# Fitting a minibinder to a charged helical surface

The site on this HD domain-containing protein from Oleiphilus poses a mixed chemical problem. One helix is rich in acidic side chains, another carries both charges beside a tyrosine and a proline, and a nearby loop offers mostly small residues. A binder has to cover the nonpolar parts while accommodating the charges around them.

Target sequence: MSEAIALKSIDELFSLFEQYGNEHYGEGVSQSLHMRQCATLAEQEDAGDALIAAALLHDIGHFHAYEHNANYEQDFHHERVGVTMLDTLFPKQITDPIRLHVAAKRYLCAKDDGYLNSLSEASKQSLAVQGGPMTEKQMRSFEQSNSFSNAIALRRYDDEGKKIDQGAAPLSYFRPLLERLIKN

Starting binder, 71 residues: MSKEERDEVHEILRSAFRRFRRAGASREDLYEFLATMPDSVEAARERVRAFKRKIVRRDPRFADRLADLPE

Folding the sequences together gives this model.
């Protein structure tokens, strides 16, 4: 996969939503709708601004994959790609939960058999490529992360933000929030 | 819209959204409230008034909970 390039502005970031946001996330929702539903849910639950931004942006690495026609049968580490794209614009309070949200899935699969059992067969296969449910040692280490609580919260928004019959706030609603959060 | 006007619209909507959520508005109504971005401060204020009227009409118990918002 081509190396991701750090985004230079919110306008460039929003251009990716415009170009690739209509790609299918899955379950009948577009990539843009999914990400905006996650952020709108975080807003609804009084998440802090950094976590709302993280929810909006957490899947941005998929836009790089769409641009380069990535092979979805392999783990292309969209969370790491997304952090590379965002790292010059946003502080670690935003990017660390994004970096960890796949690990949060692996944690929840190990912690809660109901969560694991609810995954589709395709999602279970993706989980296996990503490393499977965490071991107990991995869970203890993950729980000590400074971003543990935010990564878990982000993952739960990620799980809920795929409702075919619900809208979401538009990108223009989130622009003032993102402008306030850009690194100086 | 100017940056200042965008910022004010955002604050109006966010403040109202939190009031509606605290009052017990449903997830579906809250998503609908934010589904479009008004193109002016006055449009944002009218959005808040119209949404309050809508949910109070459906459930009058909201009237007391939202009394500090204009109609």
């Amino acid at each position: 996969m081509s190396e991701a390039i750090a985004l230079k502005s919110i306008d460039e970031l929003f251009s990716l939503f415009e170009q690739y946001g209509n790609e299918h996330y899955g379950e009948g929702v577009s990539q843009s709708l999914h990400m905006r539903q996650c952020a709108t849910l975080a807003e609804q639950e009084d998440a802090g601004d950094a976590l709302i931004a993280a929810a909006l942006l957490h899947d941005i690495g998929h836009f790089h994959a769409y641009e380069h026609n990535a092979n979805y049968e392999q783990d292309f580490h969209h969370e790491r790609v997304g952090v590379t794209m965002l790292d010059t614009l946003f502080p670690k309070q935003i990017t660390d939960p994004i970096r960890l949200h796949v690990a949060a899935k692996r944690y929840l699969c190990a912690k809660d058999d109901g969560y694991l059992n609810s995954l589709s067969e395709a999602s279970k296969q993706s989980l296996a490529v990503q490393g499977g449910p965490m071991t107990e040692k991995q869970m203890r280490s993950f729980e000590q992360s400074n971003s543990f609580s935010n990564a878990i919260a982000l993952r739960r928004y990620d799980d809920e933000g795929k409702k075919i019959d619900q809208g979401a706030a538009p990108l223009s609603y989130f622009r003032p929030l993102l402008e306030r959060l850009i690194k100086n | 819209m100017s940056k200042e006007e965008r910022d004010e619209v955002h604050e109006i909507l966010r403040s109202a959204f939190r009031r509606f959520r605290r009052a017990g508005a449903s997830r579906e109504d809250l998503y609908e409230f934010l589904a479009t971005m008004p193109d002016s401060v006055e449009a944002a204020r009218e959005r808040v008034r119209a949404f309050k009227r809508k949910i109070v009409r459906r459930d009058p118990r909201f009237a007391d909970r939202l009394a500090d918002l204009p109609e």

All structures and binding changes here come from prediction, not from measurement at the bench. Each mutant makes one replacement in the incumbent, the best binder so far, and is compared with it.

## The first helix and the target's C-terminal helix

His10Glu replaces a histidine in the binder's first helix that rests against target Tyr173 and Pro176. Our model estimates that it greatly diminishes binding. The glutamate keeps the proline contact and forms a salt bridge with target Arg180, but leaves the tyrosine. The ion pair probably cannot repay the lost ring contact.

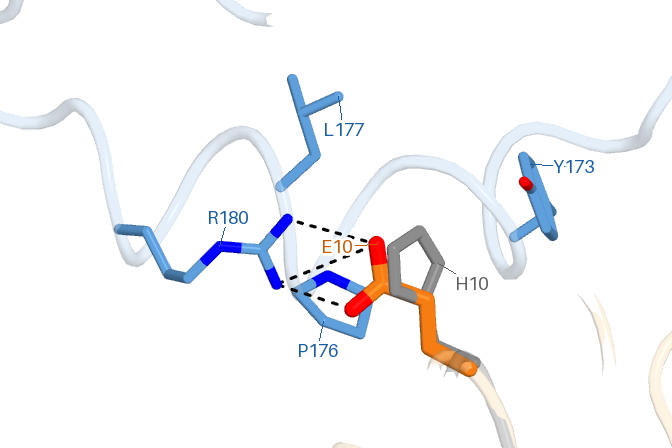
His10Glu beside target Tyr173, Pro176 and Arg180, with the old side chain gray, the new one orange and target residues blue. Here and below, any dashes link polar atoms that lie close in one sampled model; the description keeps to bonds found in a majority of the models.

Asp7Arg, a turn earlier, changes an aspartate lying close to the like charge of target Glu179. The result is a tighter predicted binder, which becomes the incumbent. Arg7 lies against target Arg180, while binder Lys3 reaches target Glu179 and binder Tyr31 gains a hydrogen bond to target Gln166. Since the new arginine makes no salt bridge, relief of repulsion between the acids is the likelier explanation.

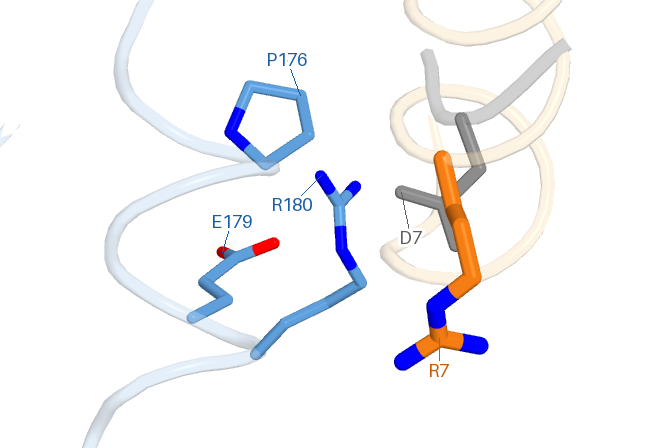
Asp7Arg with target Pro176, Glu179 and Arg180.

His10Glu is now made with Arg7 in place, again removing the ring that meets target Tyr173 and Pro176. The computed outcome is a large loss of binding. Glu10 once more trades the tyrosine for a bridge to target Arg180, and binder Tyr31 loses its hydrogen bond. The same penalty in both backgrounds suggests a local preference for histidine.

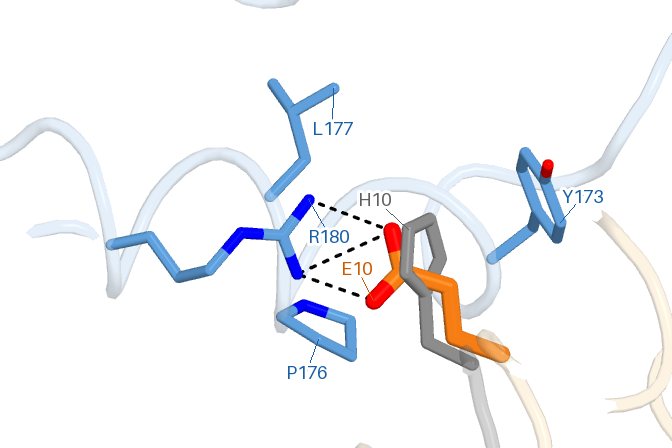
His10Glu with target Tyr173, Pro176, Leu177 and Arg180.

## The second helix beside the target's loop

Ala35Phe enlarges a second-helix residue that only grazes target Ala168 and Pro170. With this replacement, binding is expected to be poorer. Even the phenyl ring merely brushes those residues and target Gly167, so it seems to find no pocket.

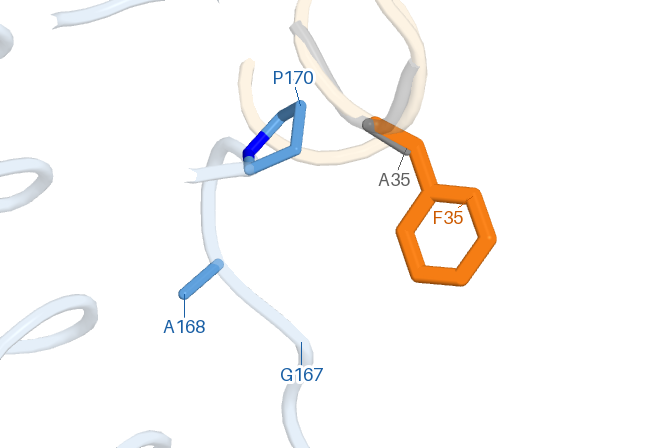
Ala35Phe near target Gly167, Ala168 and Pro170.

## Along the first helix

Leu13Arg puts a charge where the binder's leucine lies against target Tyr173. The model estimates that binding falls sharply. The arginine hardly reaches the ring, and binder Lys3 and Arg6 lose their contacts with target Glu179 and Arg175, respectively. A hydrophobic contact has apparently been surrendered, and new contacts elsewhere do not make up for it.

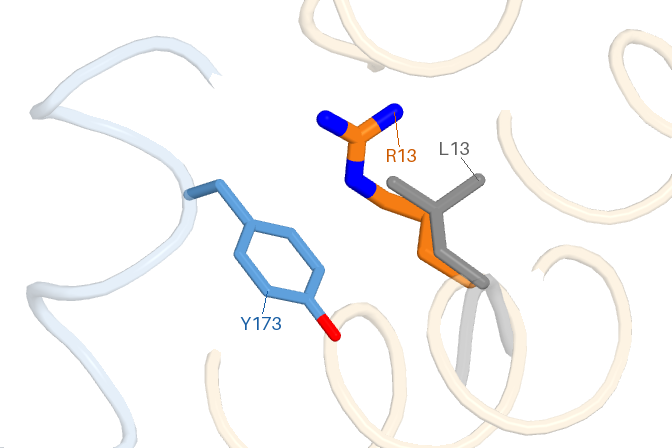
Leu13Arg beside target Tyr173.

Lys3Leu changes the lysine that leans on target Glu179 near the start of the helix. This mutant is predicted to bind more loosely than the incumbent. Leucine still touches the glutamate, so the likely loss is the attraction of a nearby positive charge.

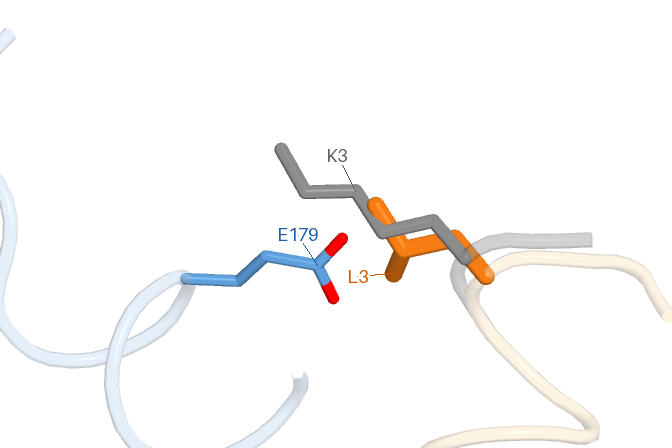
Lys3Leu beside target Glu179.

## The loop after the second helix

Met37Ala trims a binder loop residue that covers target Ser172 and Tyr173. The modelled outcome is a loss of binding. Alanine only skims target Pro170 and Ser172 and is presumably too short to reach the tyrosine. A new salt bridge between binder Arg27 and target Glu45 does not compensate.

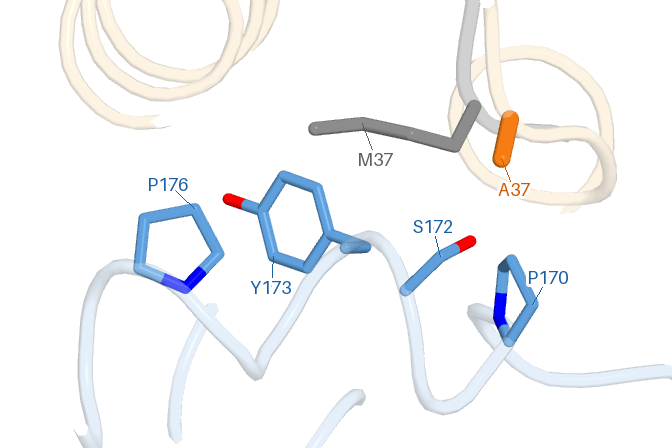
Met37Ala with target Pro170, Ser172 and Tyr173.

Thr36Gly removes the neighboring side chain, which has only a glancing contact with target Pro170. Binding is expected to be poorer here. That contact persists and so does not explain the result, though glycine may make the loop too flexible.

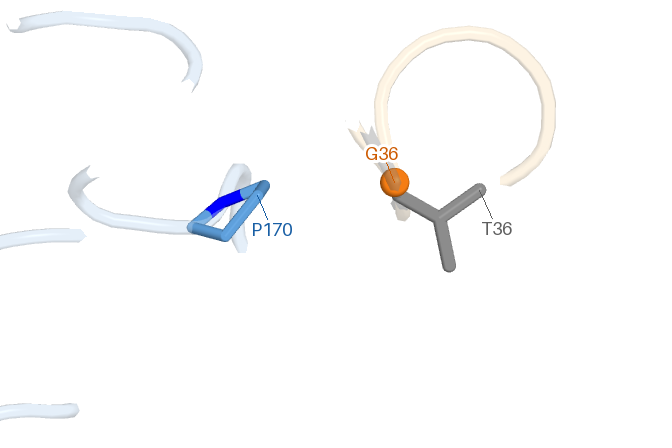
Thr36Gly near target Pro170.

Met37Phe offers target Ser172 and Tyr173 a ring in place of the methionine that touches them. Our model estimates that it boosts binding, and Phe37 is carried forward with Arg7. The partners are unchanged, but a flat, less flexible side chain plausibly fits the tyrosine better.

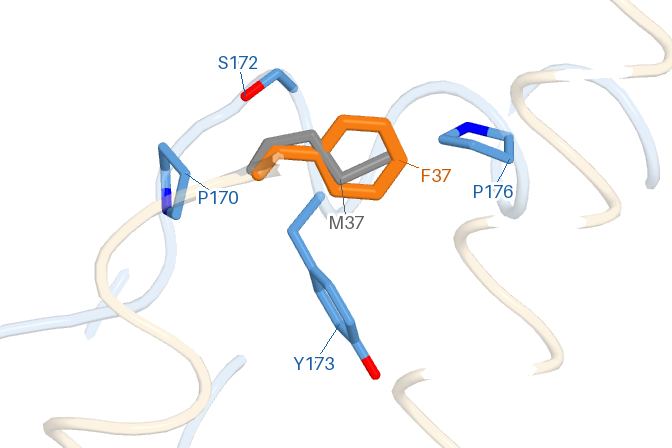
Met37Phe with target Pro170, Ser172, Tyr173 and Pro176.

## The binding face of the first helix

Arg14Asn replaces an arginine that bridges to target Glu43 and Asp49 while sitting near target Arg180. The result is a far looser predicted binder. The model cannot place this mutant reliably, so its contacts cannot be read. A short, neutral amide presumably cannot engage both acids as arginine does.

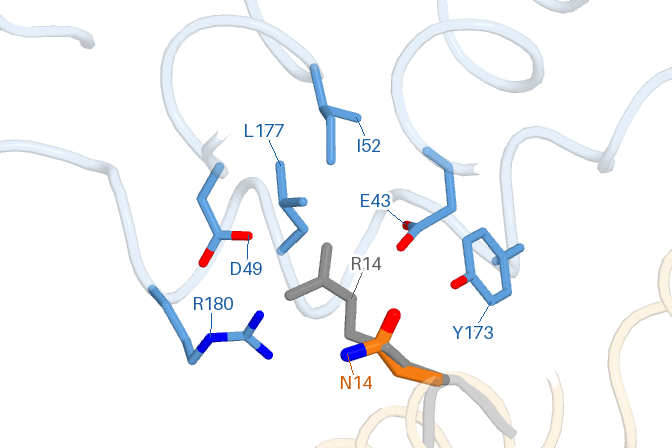
Arg14Asn overlaid on the incumbent's pose, with target Glu43, Asp49 and Arg180.

Leu13Tyr swaps the leucine against target Tyr173 for an aromatic residue. The computed outcome is no real change in binding, so leucine stays. The new ring keeps the contact, suggesting that either kind of nonpolar surface can serve here.

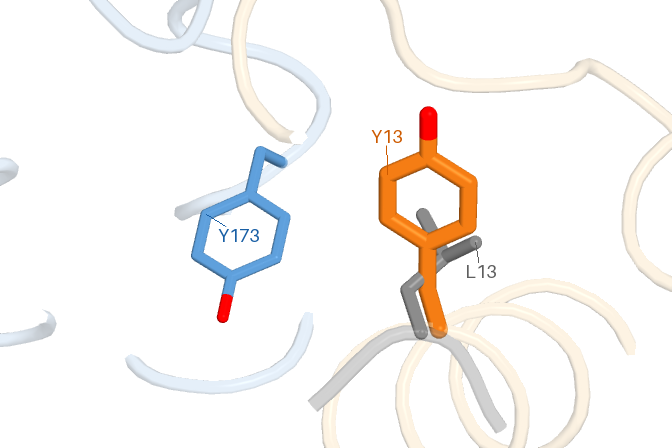
Leu13Tyr beside target Tyr173.

Lys3Arg exchanges the lysine touching target Glu179 for another base. Binding is expected to be comparable, and Lys3 is retained. Arginine meets the same glutamate. Taken with the leucine mutant, this suggests that the charge matters more than the group carrying it.

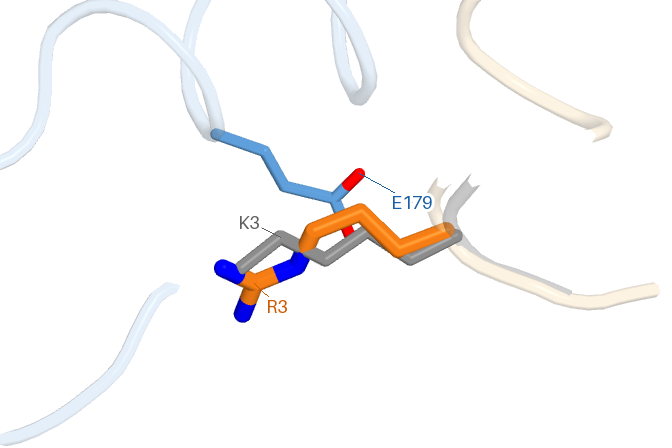
Lys3Arg beside target Glu179.

Arg7Lys alters the arginine that lies against target Arg180 despite their like charges. The model estimates essentially unchanged binding, and Arg7 remains. Lysine makes only marginal contact with target Pro176 and Arg180, which supports the idea that the earlier gain came mainly from losing the aspartate's negative charge.

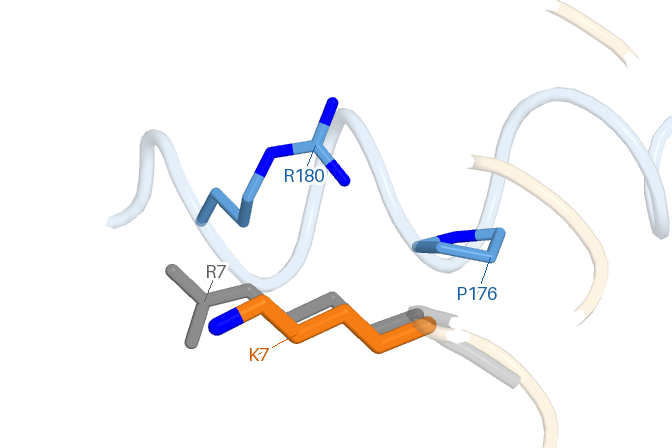
Arg7Lys with target Pro176 and Arg180.

## The second helix and its adjoining loop

Phe37Ile puts a branched aliphatic side chain where the binder's ring meets target Ser172 and Tyr173. This mutant is predicted to bind far more loosely than the incumbent. Isoleucine keeps both partners and adds target Pro170, so the contacts alone do not account for the drop. Branching next to the backbone may suit this loop poorly.

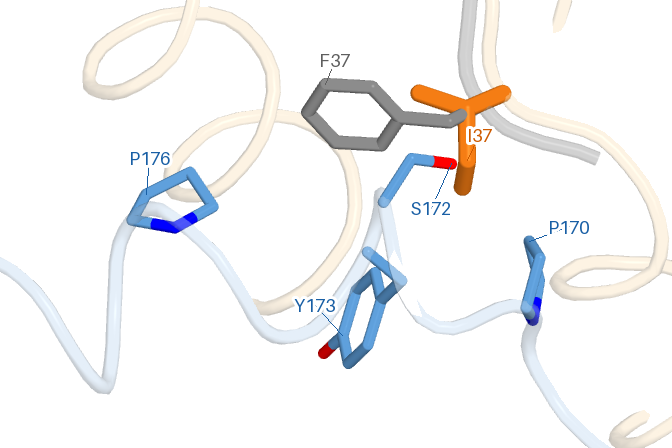
Phe37Ile with target Pro170, Ser172 and Tyr173.

Tyr31Phe removes the hydroxyl from a second-helix tyrosine that touches target Thr40 and Gln166 and hydrogen-bonds to the latter. The predicted outcome is a gain in binding, making this the incumbent. The hydrogen bond goes, but the ring now also meets target Leu41, Gly167 and Ala168, while binder Arg27 touches target Leu41 and bridges to target Glu160. Without a hydroxyl to accommodate, the ring probably settles more snugly between the target's helix and loop.

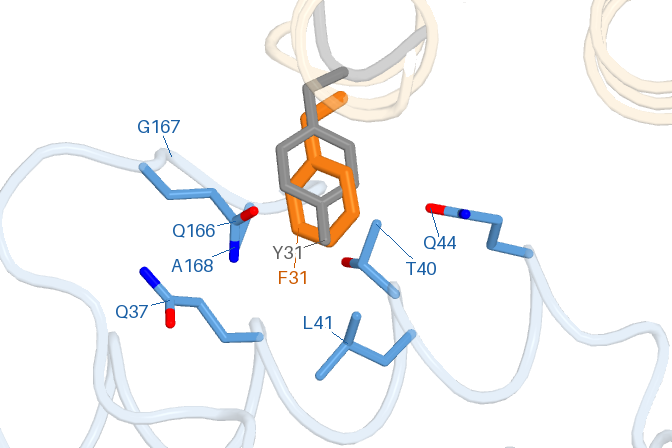
Tyr31Phe among target Thr40, Leu41, Gln166, Gly167 and Ala168.

Ala35Val adds modest bulk to the alanine at the fringe of target Ala168 and Pro170. Binding is expected to be poorer. Valine gains no contact, binder Phe31 loses target Gly167, and binder Arg27 loses target Leu41 and Glu160. As with phenylalanine at this position, extra volume seems to bring no useful fit.

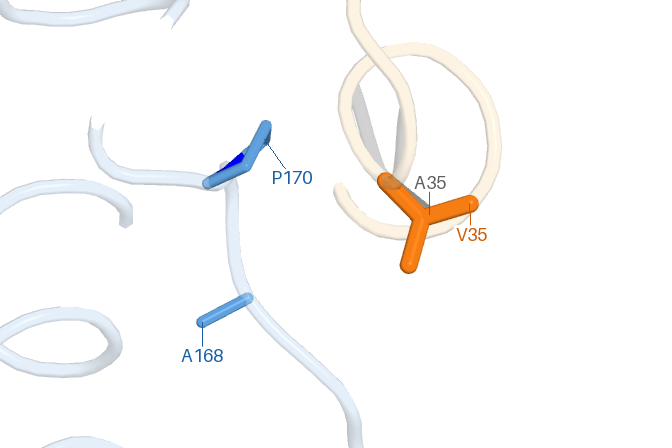
Ala35Val near target Ala168 and Pro170.

## The target's acidic patch

Arg14Met substitutes a long, neutral side chain for the arginine paired with target Glu43 and Asp49. Our model estimates that it greatly diminishes binding. Methionine lies against target Glu43 and Tyr173 but cannot form salt bridges, and binder Arg18 also loses its bridge to target Asp46. Together with the asparagine mutant, this points to a need for charge that length alone cannot meet.

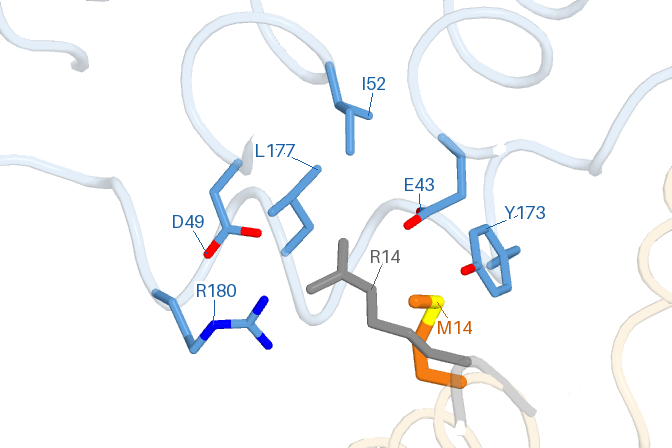
Arg14Met with target Glu43, Asp49, Tyr173 and Arg180.

## The whole interface

The best design is Asp7Arg + Tyr31Phe + Met37Phe. It is predicted to bind far better than the starting binder, and its interface is modelled with confidence.

Final sequence: MSKEERREVHEILRSAFRRFRRAGASREDLFEFLATFPDSVEAARERVRAFKRKIVRRDPRFADRLADLPE

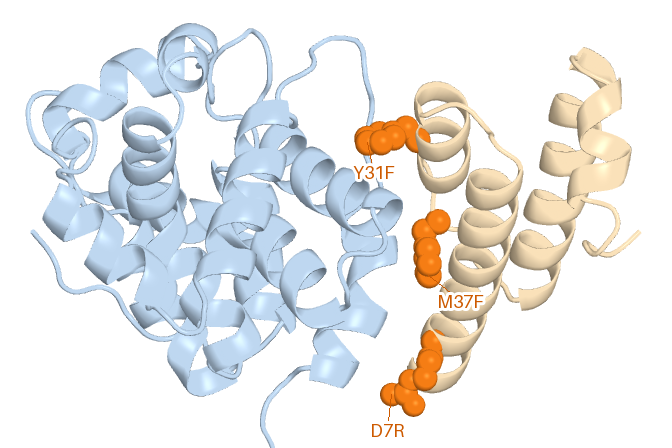
The final complex, with the target pale blue, the binder pale orange and side chains that differ from the start as orange spheres.

The predictions favor positive charge opposite the target's acids. Binder Arg14, bridging target Glu43 and Asp49, is the clearest case. Binder Arg6, Arg18, Arg21 and Arg27 also form modelled salt bridges, though none is tested by replacement. Lysine and arginine serve about equally at binder positions 3 and 7.

Around target Tyr173, the predictions favor rings and nonpolar surface: histidine at binder position 10, leucine or tyrosine at 13, and phenylalanine at 37. Phenylalanine is also preferred at 31, between the target's helix and loop, even at the cost of a hydrogen bond.

They disfavor an acid at binder position 7 or 10, arginine at 13, and loss of the positive charge at 3 or 14. Where the second helix runs into its loop, they argue for keeping Ala35 small and avoiding glycine at 36 and alanine or isoleucine at 37.